# Tuning a minibinder against an AcrR-family regulator

One arginine stands out at this site, because three residues of the starting binder touch it at once. It belongs to the target, an AcrR-family DNA-binding transcriptional regulator from Actinomycetes. Every structure and binding effect described here is a computed prediction, not a measurement.

Target sequence: MSVHRRDADATREKILAAAVVEFTEHGYARAGVRQIAERAGVTAMMINRYFGSKQGLFAEAVHRSFAPPTIVGDERRGLPDAFGHALAERTAPGAERLDPFLLMLRSAADPEAAEIVREGIETHVGARFAALLDGPDAEVRAQLGLALAAGTWLLRAVIGTGALAGAGNDRLADLLSDMLQPLVEP

Starting minibinder, 70 residues: MRKLSSSDYQNIRVSRNPDGTLTIRIGGVIFTYNPDTKDLIDIRGADDLDDEDLRQAEFQAAYRAILYER

Co-folded model of the target and the binder:
Amino acid sequence: MSVHRRDADATREKILAAAVVEFTEHGYARAGVRQIAERAGVTAMMINRYFGSKQGLFAEAVHRSFAPPTIVGDERRGLPDAFGHALAERTAPGAERLDPFLLMLRSAADPEAAEIVREGIETHVGARFAALLDGPDAEVRAQLGLALAAGTWLLRAVIGTGALAGAGNDRLADLLSDMLQPLVEP
Amino acid sequence: MRKLSSSDYQNIRVSRNPDGTLTIRIGGVIFTYNPDTKDLIDIRGADDLDDEDLRQAEFQAAYRAILYER
Repeated sequence: MSVHRRDADATREKILAAAVVEFTEHGYARAGVRQIAERAGVTAMMINRYFGSKQGLFAEAVHRSFAPPTIVGDERRGLPDAFGHALAERTAPGAERLDPFLLMLRSAADPEAAEIVREGIETHVGARFAALLDGPDAEVRAQLGLALAAGTWLLRAVIGTGALAGAGNDRLADLLSDMLQPLVEP
Repeated sequence: MRKLSSSDYQNIRVSRNPDGTLTIRIGGVIFTYNPDTKDLIDIRGADDLDDEDLRQAEFQAAYRAILYER
């Protein structure tokens, strides 16, 4: 692998990381390509060369942010418990802030961005979750599980309502597991 | 080929080195960054990762390097 390809790969990933920061902090509409370029230490022309457009950059940011299995893993067995523990841990005080939900929340008001986010969620997270479920309405049941995750995250981690913010992680994980159980085994 | 697990991505560690560089650890992979320029200096422990896992790990590391320094 040539030195030029290694350097190009590193530059591409740095631009993408800077984009996720800007989109997460400002939302799609307010995040500018020039501000992303400044944060990444590159030119706007380089961003256009690697990603084509702000829209292309955002689509890749969504894809890469949702790609890791964080809340829903690969196994149906124990899914409600795994979901509950992952969600409680990821929403706990002091949890790391790289959260694809915040990217989604702050961009959803823009119709163009919302469409990209919807496609990303359905392609990566929705399909993965639904593939673990059997029986009728698997896609609807999977999306209800995602709604539970998003709502819990919003109230606990973003707004900080007292009962959820103060809840012990183990107890919250059990409650979330109980809520997911009928979606997994209706 | 070694794969990085969800646990590896949930337990990313960031530390400042005595020489001023920034170390970001994801499982057995170690990324070193210049915290001022945010440039990637070195990658270690990645020999047995496929390109997609390395690319995703590098994205996660770069994100933390960009955010470093509050």

That arginine is the target's R64, met by R55, Q56 and F59 on the binder's second helix. The binder's first helix and fourth strand also reach the target. Each mutant is made from, and compared with, the best design so far, and edits always name binder residues.

## The end of the second helix

Problem: Does Y63L weaken or strengthen binding to the target?

Solution: It is predicted to weaken it greatly. The binder's Y63 rests on the target's V20, V21 and L98, whereas the mutant has no reliable docked arrangement. Leucine is hydrophobic too, but may lack the reach to span this patch.

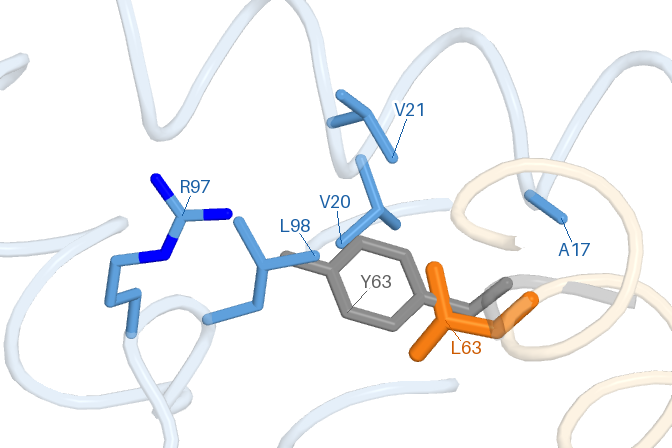
Y63L beside target V20, V21 and L98, with the old side chain gray, the new one orange and target residues blue. Dashes in these pictures mark polar contacts in a single prediction; a bond that most other predictions lack is treated as absent in the text.

Problem: Is Y63T with I66T a gain or a loss for binding?

Solution: A large predicted loss. The binder's I66 normally lies against the target's A18, V21 and R39, and with both edits the model cannot place the binder confidently. Small, polar threonines probably cover this largely nonpolar surface poorly, though their effects cannot be separated.

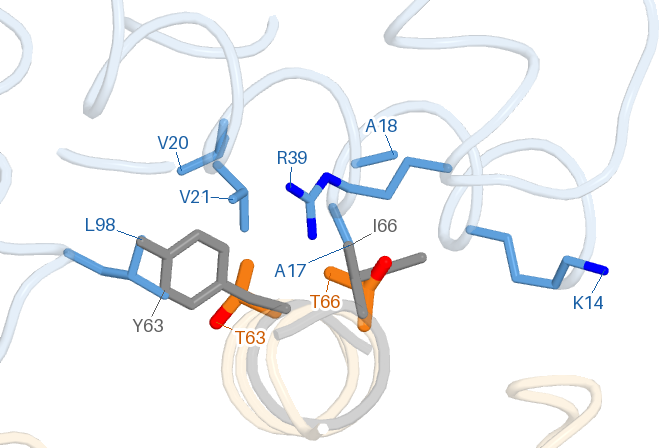
Y63T and I66T near target A18, V20, V21, R39 and L98.

## Around the target's R64 and T70

Problem: Consider Q10Y with Q56L. Does the pair raise, lower or preserve binding?

Solution: It roughly preserves predicted binding. On the first helix, Y10 trades glutamine's hydrogen bond to the target's T70 backbone for packing and a hydrogen bond with the target's R90. The binder's L56 replaces hydrogen bonds to the target's R64 with nonpolar contact there and at P68. The binder also shifts, making and losing contacts elsewhere. The starting design remains the best so far.

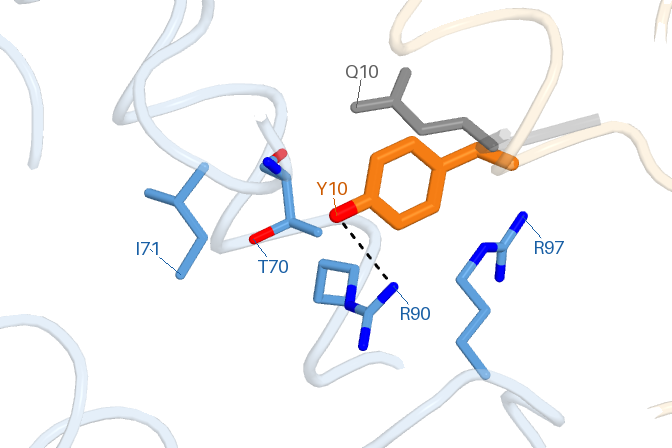
Q10Y near target T70 and R90.

Problem: Does Q56L alone make the binder less effective?

Solution: Yes, far less effective in the prediction. The hydrogen bonds to the target's R64 go, and no convincing complex emerges. Since L56 is tolerated alongside Y10, the tyrosine may compensate for it in that shifted arrangement.

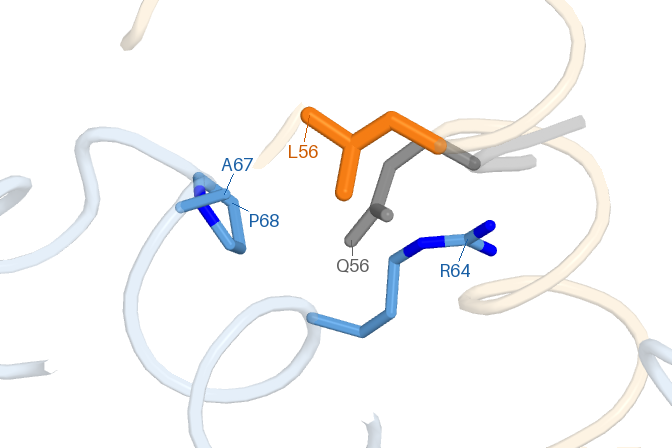
Q56L near target R64 and P68.

Problem: How would Q56V change the interaction?

Solution: It would be expected to weaken it sharply. Valine cannot replace glutamine's hydrogen bonds either, and the binder's placement is again uncertain. The starting design seems to rely on this polar link.

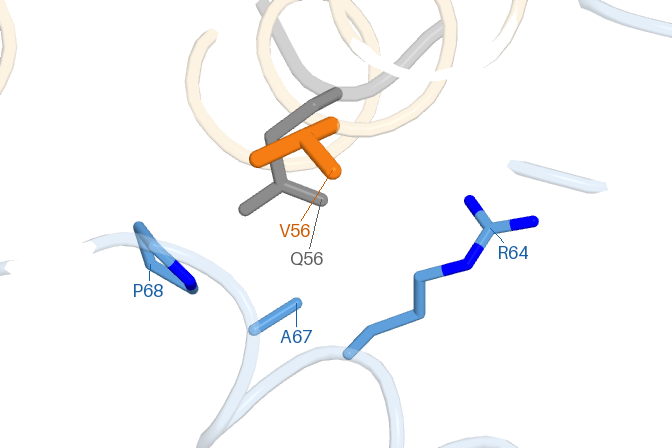
Q56V near target R64, A67 and P68.

Problem: Does Q10E weaken or strengthen binding?

Solution: Neither; predicted binding is about steady. The hydrogen bond to the target's T70 disappears, and glutamate only grazes T70 and A86. That bond apparently contributes little, and the edit is not kept.

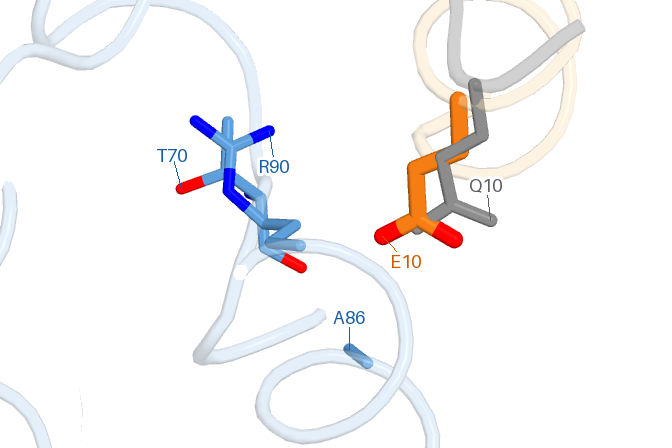
Q10E near target T70, A86 and R90.

Problem: Would you count Q10Y with K38I as a gain or a loss?

Solution: A predicted gain. The binder's Y10 again leans on and hydrogen-bonds to the target's R90. On the fourth strand, K38 hardly reaches the target's K14, whereas I38 packs against it, as does the binder's A62. Isoleucine plausibly suits lysine's hydrocarbon stem better than a second positive charge does. Neither edit is tested alone, and both carry forward.

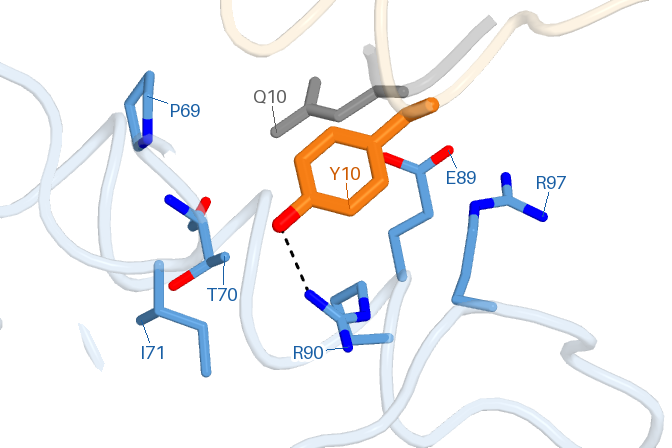
Q10Y among target P69, T70 and R90.

Problem: Consider Y10W with L67F. Is binding raised, lowered or preserved?

Solution: The prediction lowers it greatly. The binder's W10 touches the target's T70, A86 and R90 but loses the hydrogen bond to R90. The binder's F67 keeps leucine's contact with target V21 and adds R97. Meanwhile, binder S6 and R55 stop packing on target P69 and R64, respectively. The bulkier rings may disturb the fit, but either edit could be responsible.

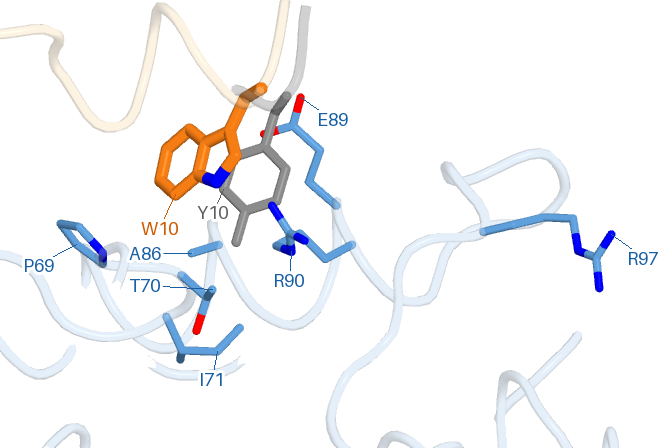
Y10W near target T70, A86 and R90.

## The fourth strand

Problem: Does D39E with L40I make the binder less effective?

Solution: No, it is modelled as about equally effective. The binder's D39 forms a salt bridge with the target's K14, and L40 packs on the target's A10; neither replacement keeps a steady contact. The binder's I38 swaps packing on K14 for a backbone hydrogen bond and reaches the target's A40, which may offset the losses. The pair is not kept.

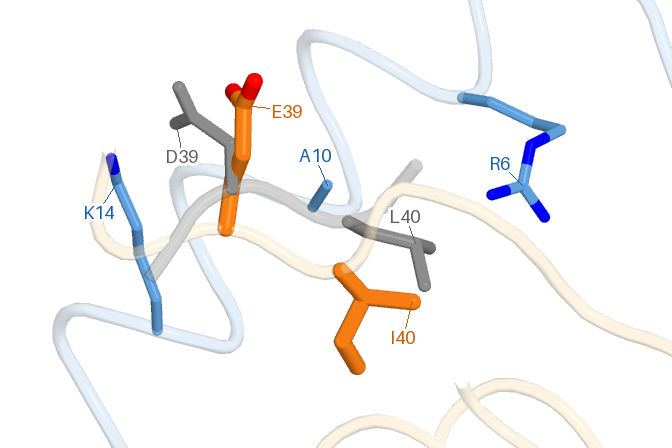
D39E and L40I near target A10 and K14.

Problem: How would I38G with L40G change the interaction?

Solution: It would weaken it, by prediction. Packing on the target's K14 and A10 largely vanishes, including the contact from the binder's A62. Glycines offer no side chain to bury and may also loosen the strand.

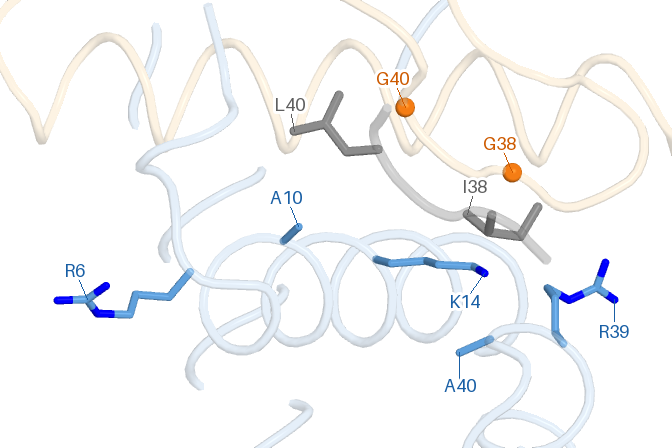
I38G and L40G near target A10 and K14.

Problem: Does D39W with L40D weaken or strengthen binding?

Solution: It greatly weakens computed binding. The binder's W39 abandons the salt bridge to target K14 and lies on T11. The binder's D40 leaves target A10 for a hydrogen bond to H4 and a salt bridge to R6. Losing the K14 bridge is unlikely to be the whole explanation, since D39E with L40I loses it harmlessly. Added bulk, or charge at a nonpolar position, may be the cost.

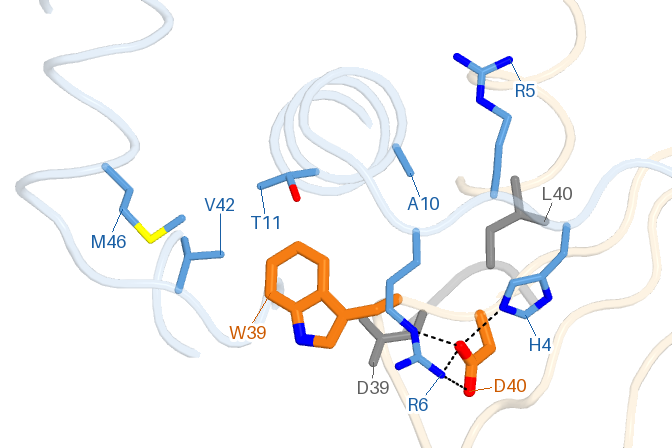
D39W and L40D near target H4, R6, A10 and T11.

## Along the second helix

Problem: Is E58L a gain or a loss for binding?

Solution: A predicted gain, and it carries forward. The binder's E58 forms a salt bridge with the target's R6 but also presses against the target's acidic E13. Leucine instead packs on target D9, A10 and E13, probably relieving repulsion while covering their nonpolar parts. The binder's F59 and Y63 gain contacts too. Its Q56 loses the hydrogen bonds to the target's R64, so these seem dispensable in this design.

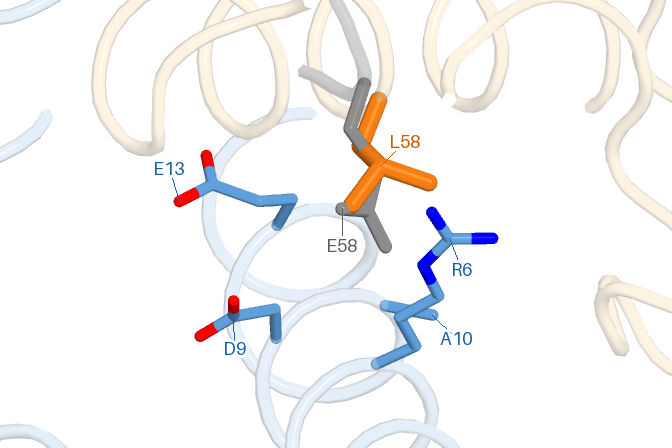
E58L beside target R6, D9, A10 and E13.

Problem: Consider I43V with L67R. Does the pair raise, lower or preserve binding?

Solution: It about preserves modelled binding and is not kept. Shortening the strand's I43 nearly removes its contact with target R6, which the binder's L40 picks up. The binder's R67 still touches target V21 and forms a salt bridge with D99, but sits near the positive R97. Attraction and repulsion may cancel.

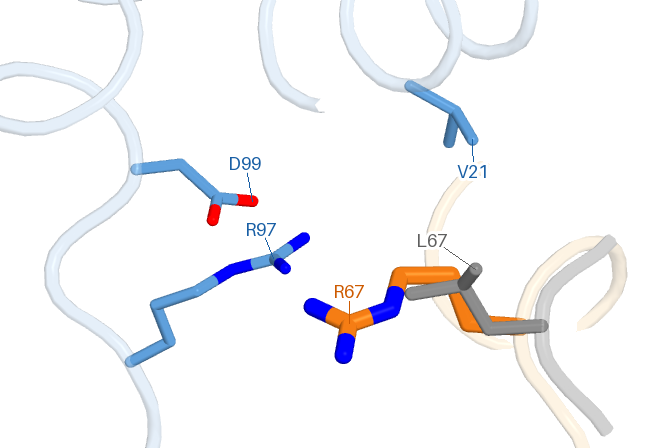
L67R near target V21, R97 and D99.

Problem: Does R55K with Y63M make the binder less effective?

Solution: No, the prediction is about level, and neither edit is kept. The binder's K55 retains arginine's contact with target E13 but loses D9. Its M63 rests on target V20 and L98, replacing tyrosine's packing on A17 and V21 and hydrogen bond to D99. Methionine's length may let it serve where leucine does not, although the surrounding design also differs.

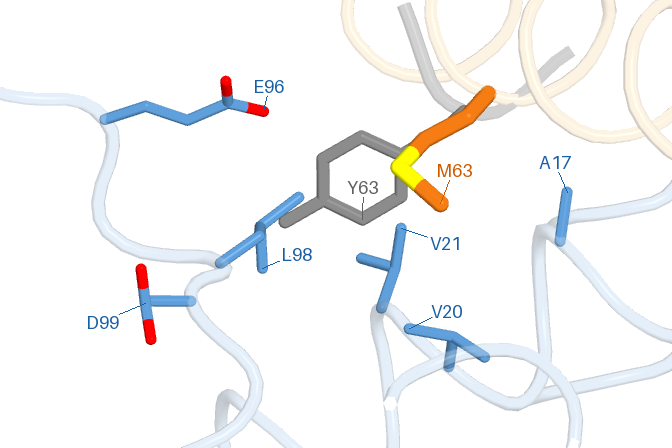
Y63M near target V20, V21, L98 and D99.

Problem: How would Q60Y with L67K change the interaction?

Solution: It is predicted to strengthen it, and both edits are kept. The binder's Q60 has no lasting contact, whereas Y60 packs on the target's L98. The binder's K67 preserves leucine's contact with target V21. Binder F59 now also reaches L98, Y63 hydrogen-bonds to the target's R97 backbone, and Y9 meets the target's P69. Fuller coverage of L98 is a plausible cause, but neither edit is isolated.

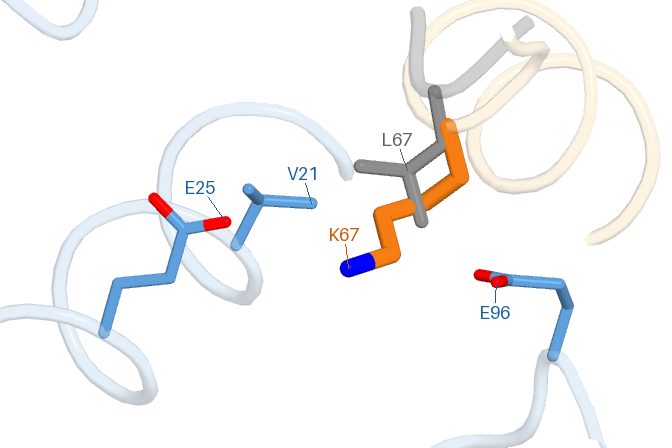
L67K near target V21, E25 and E96.

## The whole interface

The best design overall carries Q10Y, K38I, E58L, Q60Y and L67K. Its interface is confidently modelled, and its predicted binding is far better than the starting design's.

Final sequence: MRKLSSSDYYNIRVSRNPDGTLTIRIGGVIFTYNPDTIDLIDIRGADDLDDEDLRQALFYAAYRAIKYER

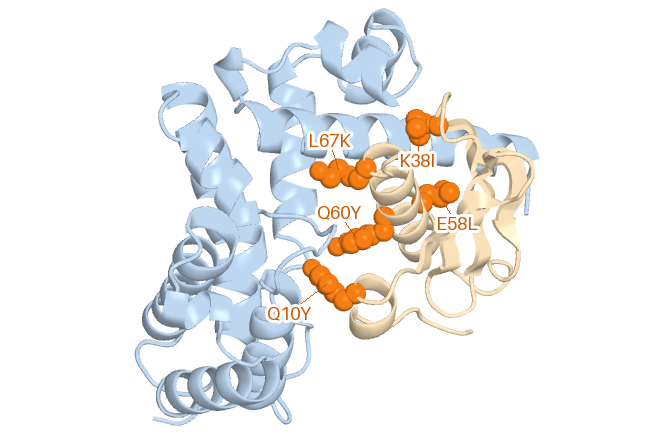
The final complex, with the target pale blue, the binder pale orange and side chains that differ from the start as orange spheres.

The predictions favor broad nonpolar coverage from the binder's second helix. Aromatic F59, Y60 and Y63 gather around the target's L98, with F59 and Y63 extending to V20 and V21, while I66 covers the target's A17, A18 and R39. Binder position 63 seems to need a long side chain, tyrosine or methionine. Position 58 favors leucine over glutamate beside the target's D9 and E13, and position 67 accepts lysine or arginine against the target's V21.

Elsewhere, the favored binder has tyrosine at position 10 against the target's R90, and hydrophobic side chains at 38 and 40 against the target's K14 and A10. Its D39 salt bridge appears replaceable.

The predictions argue against leucine at binder position 63, paired threonines at 63 and 66, glycines at 38 and 40, and a nonpolar residue at 56 without support elsewhere. They also disfavor W10 with F67 and W39 with D40, even though both pairs make new contacts.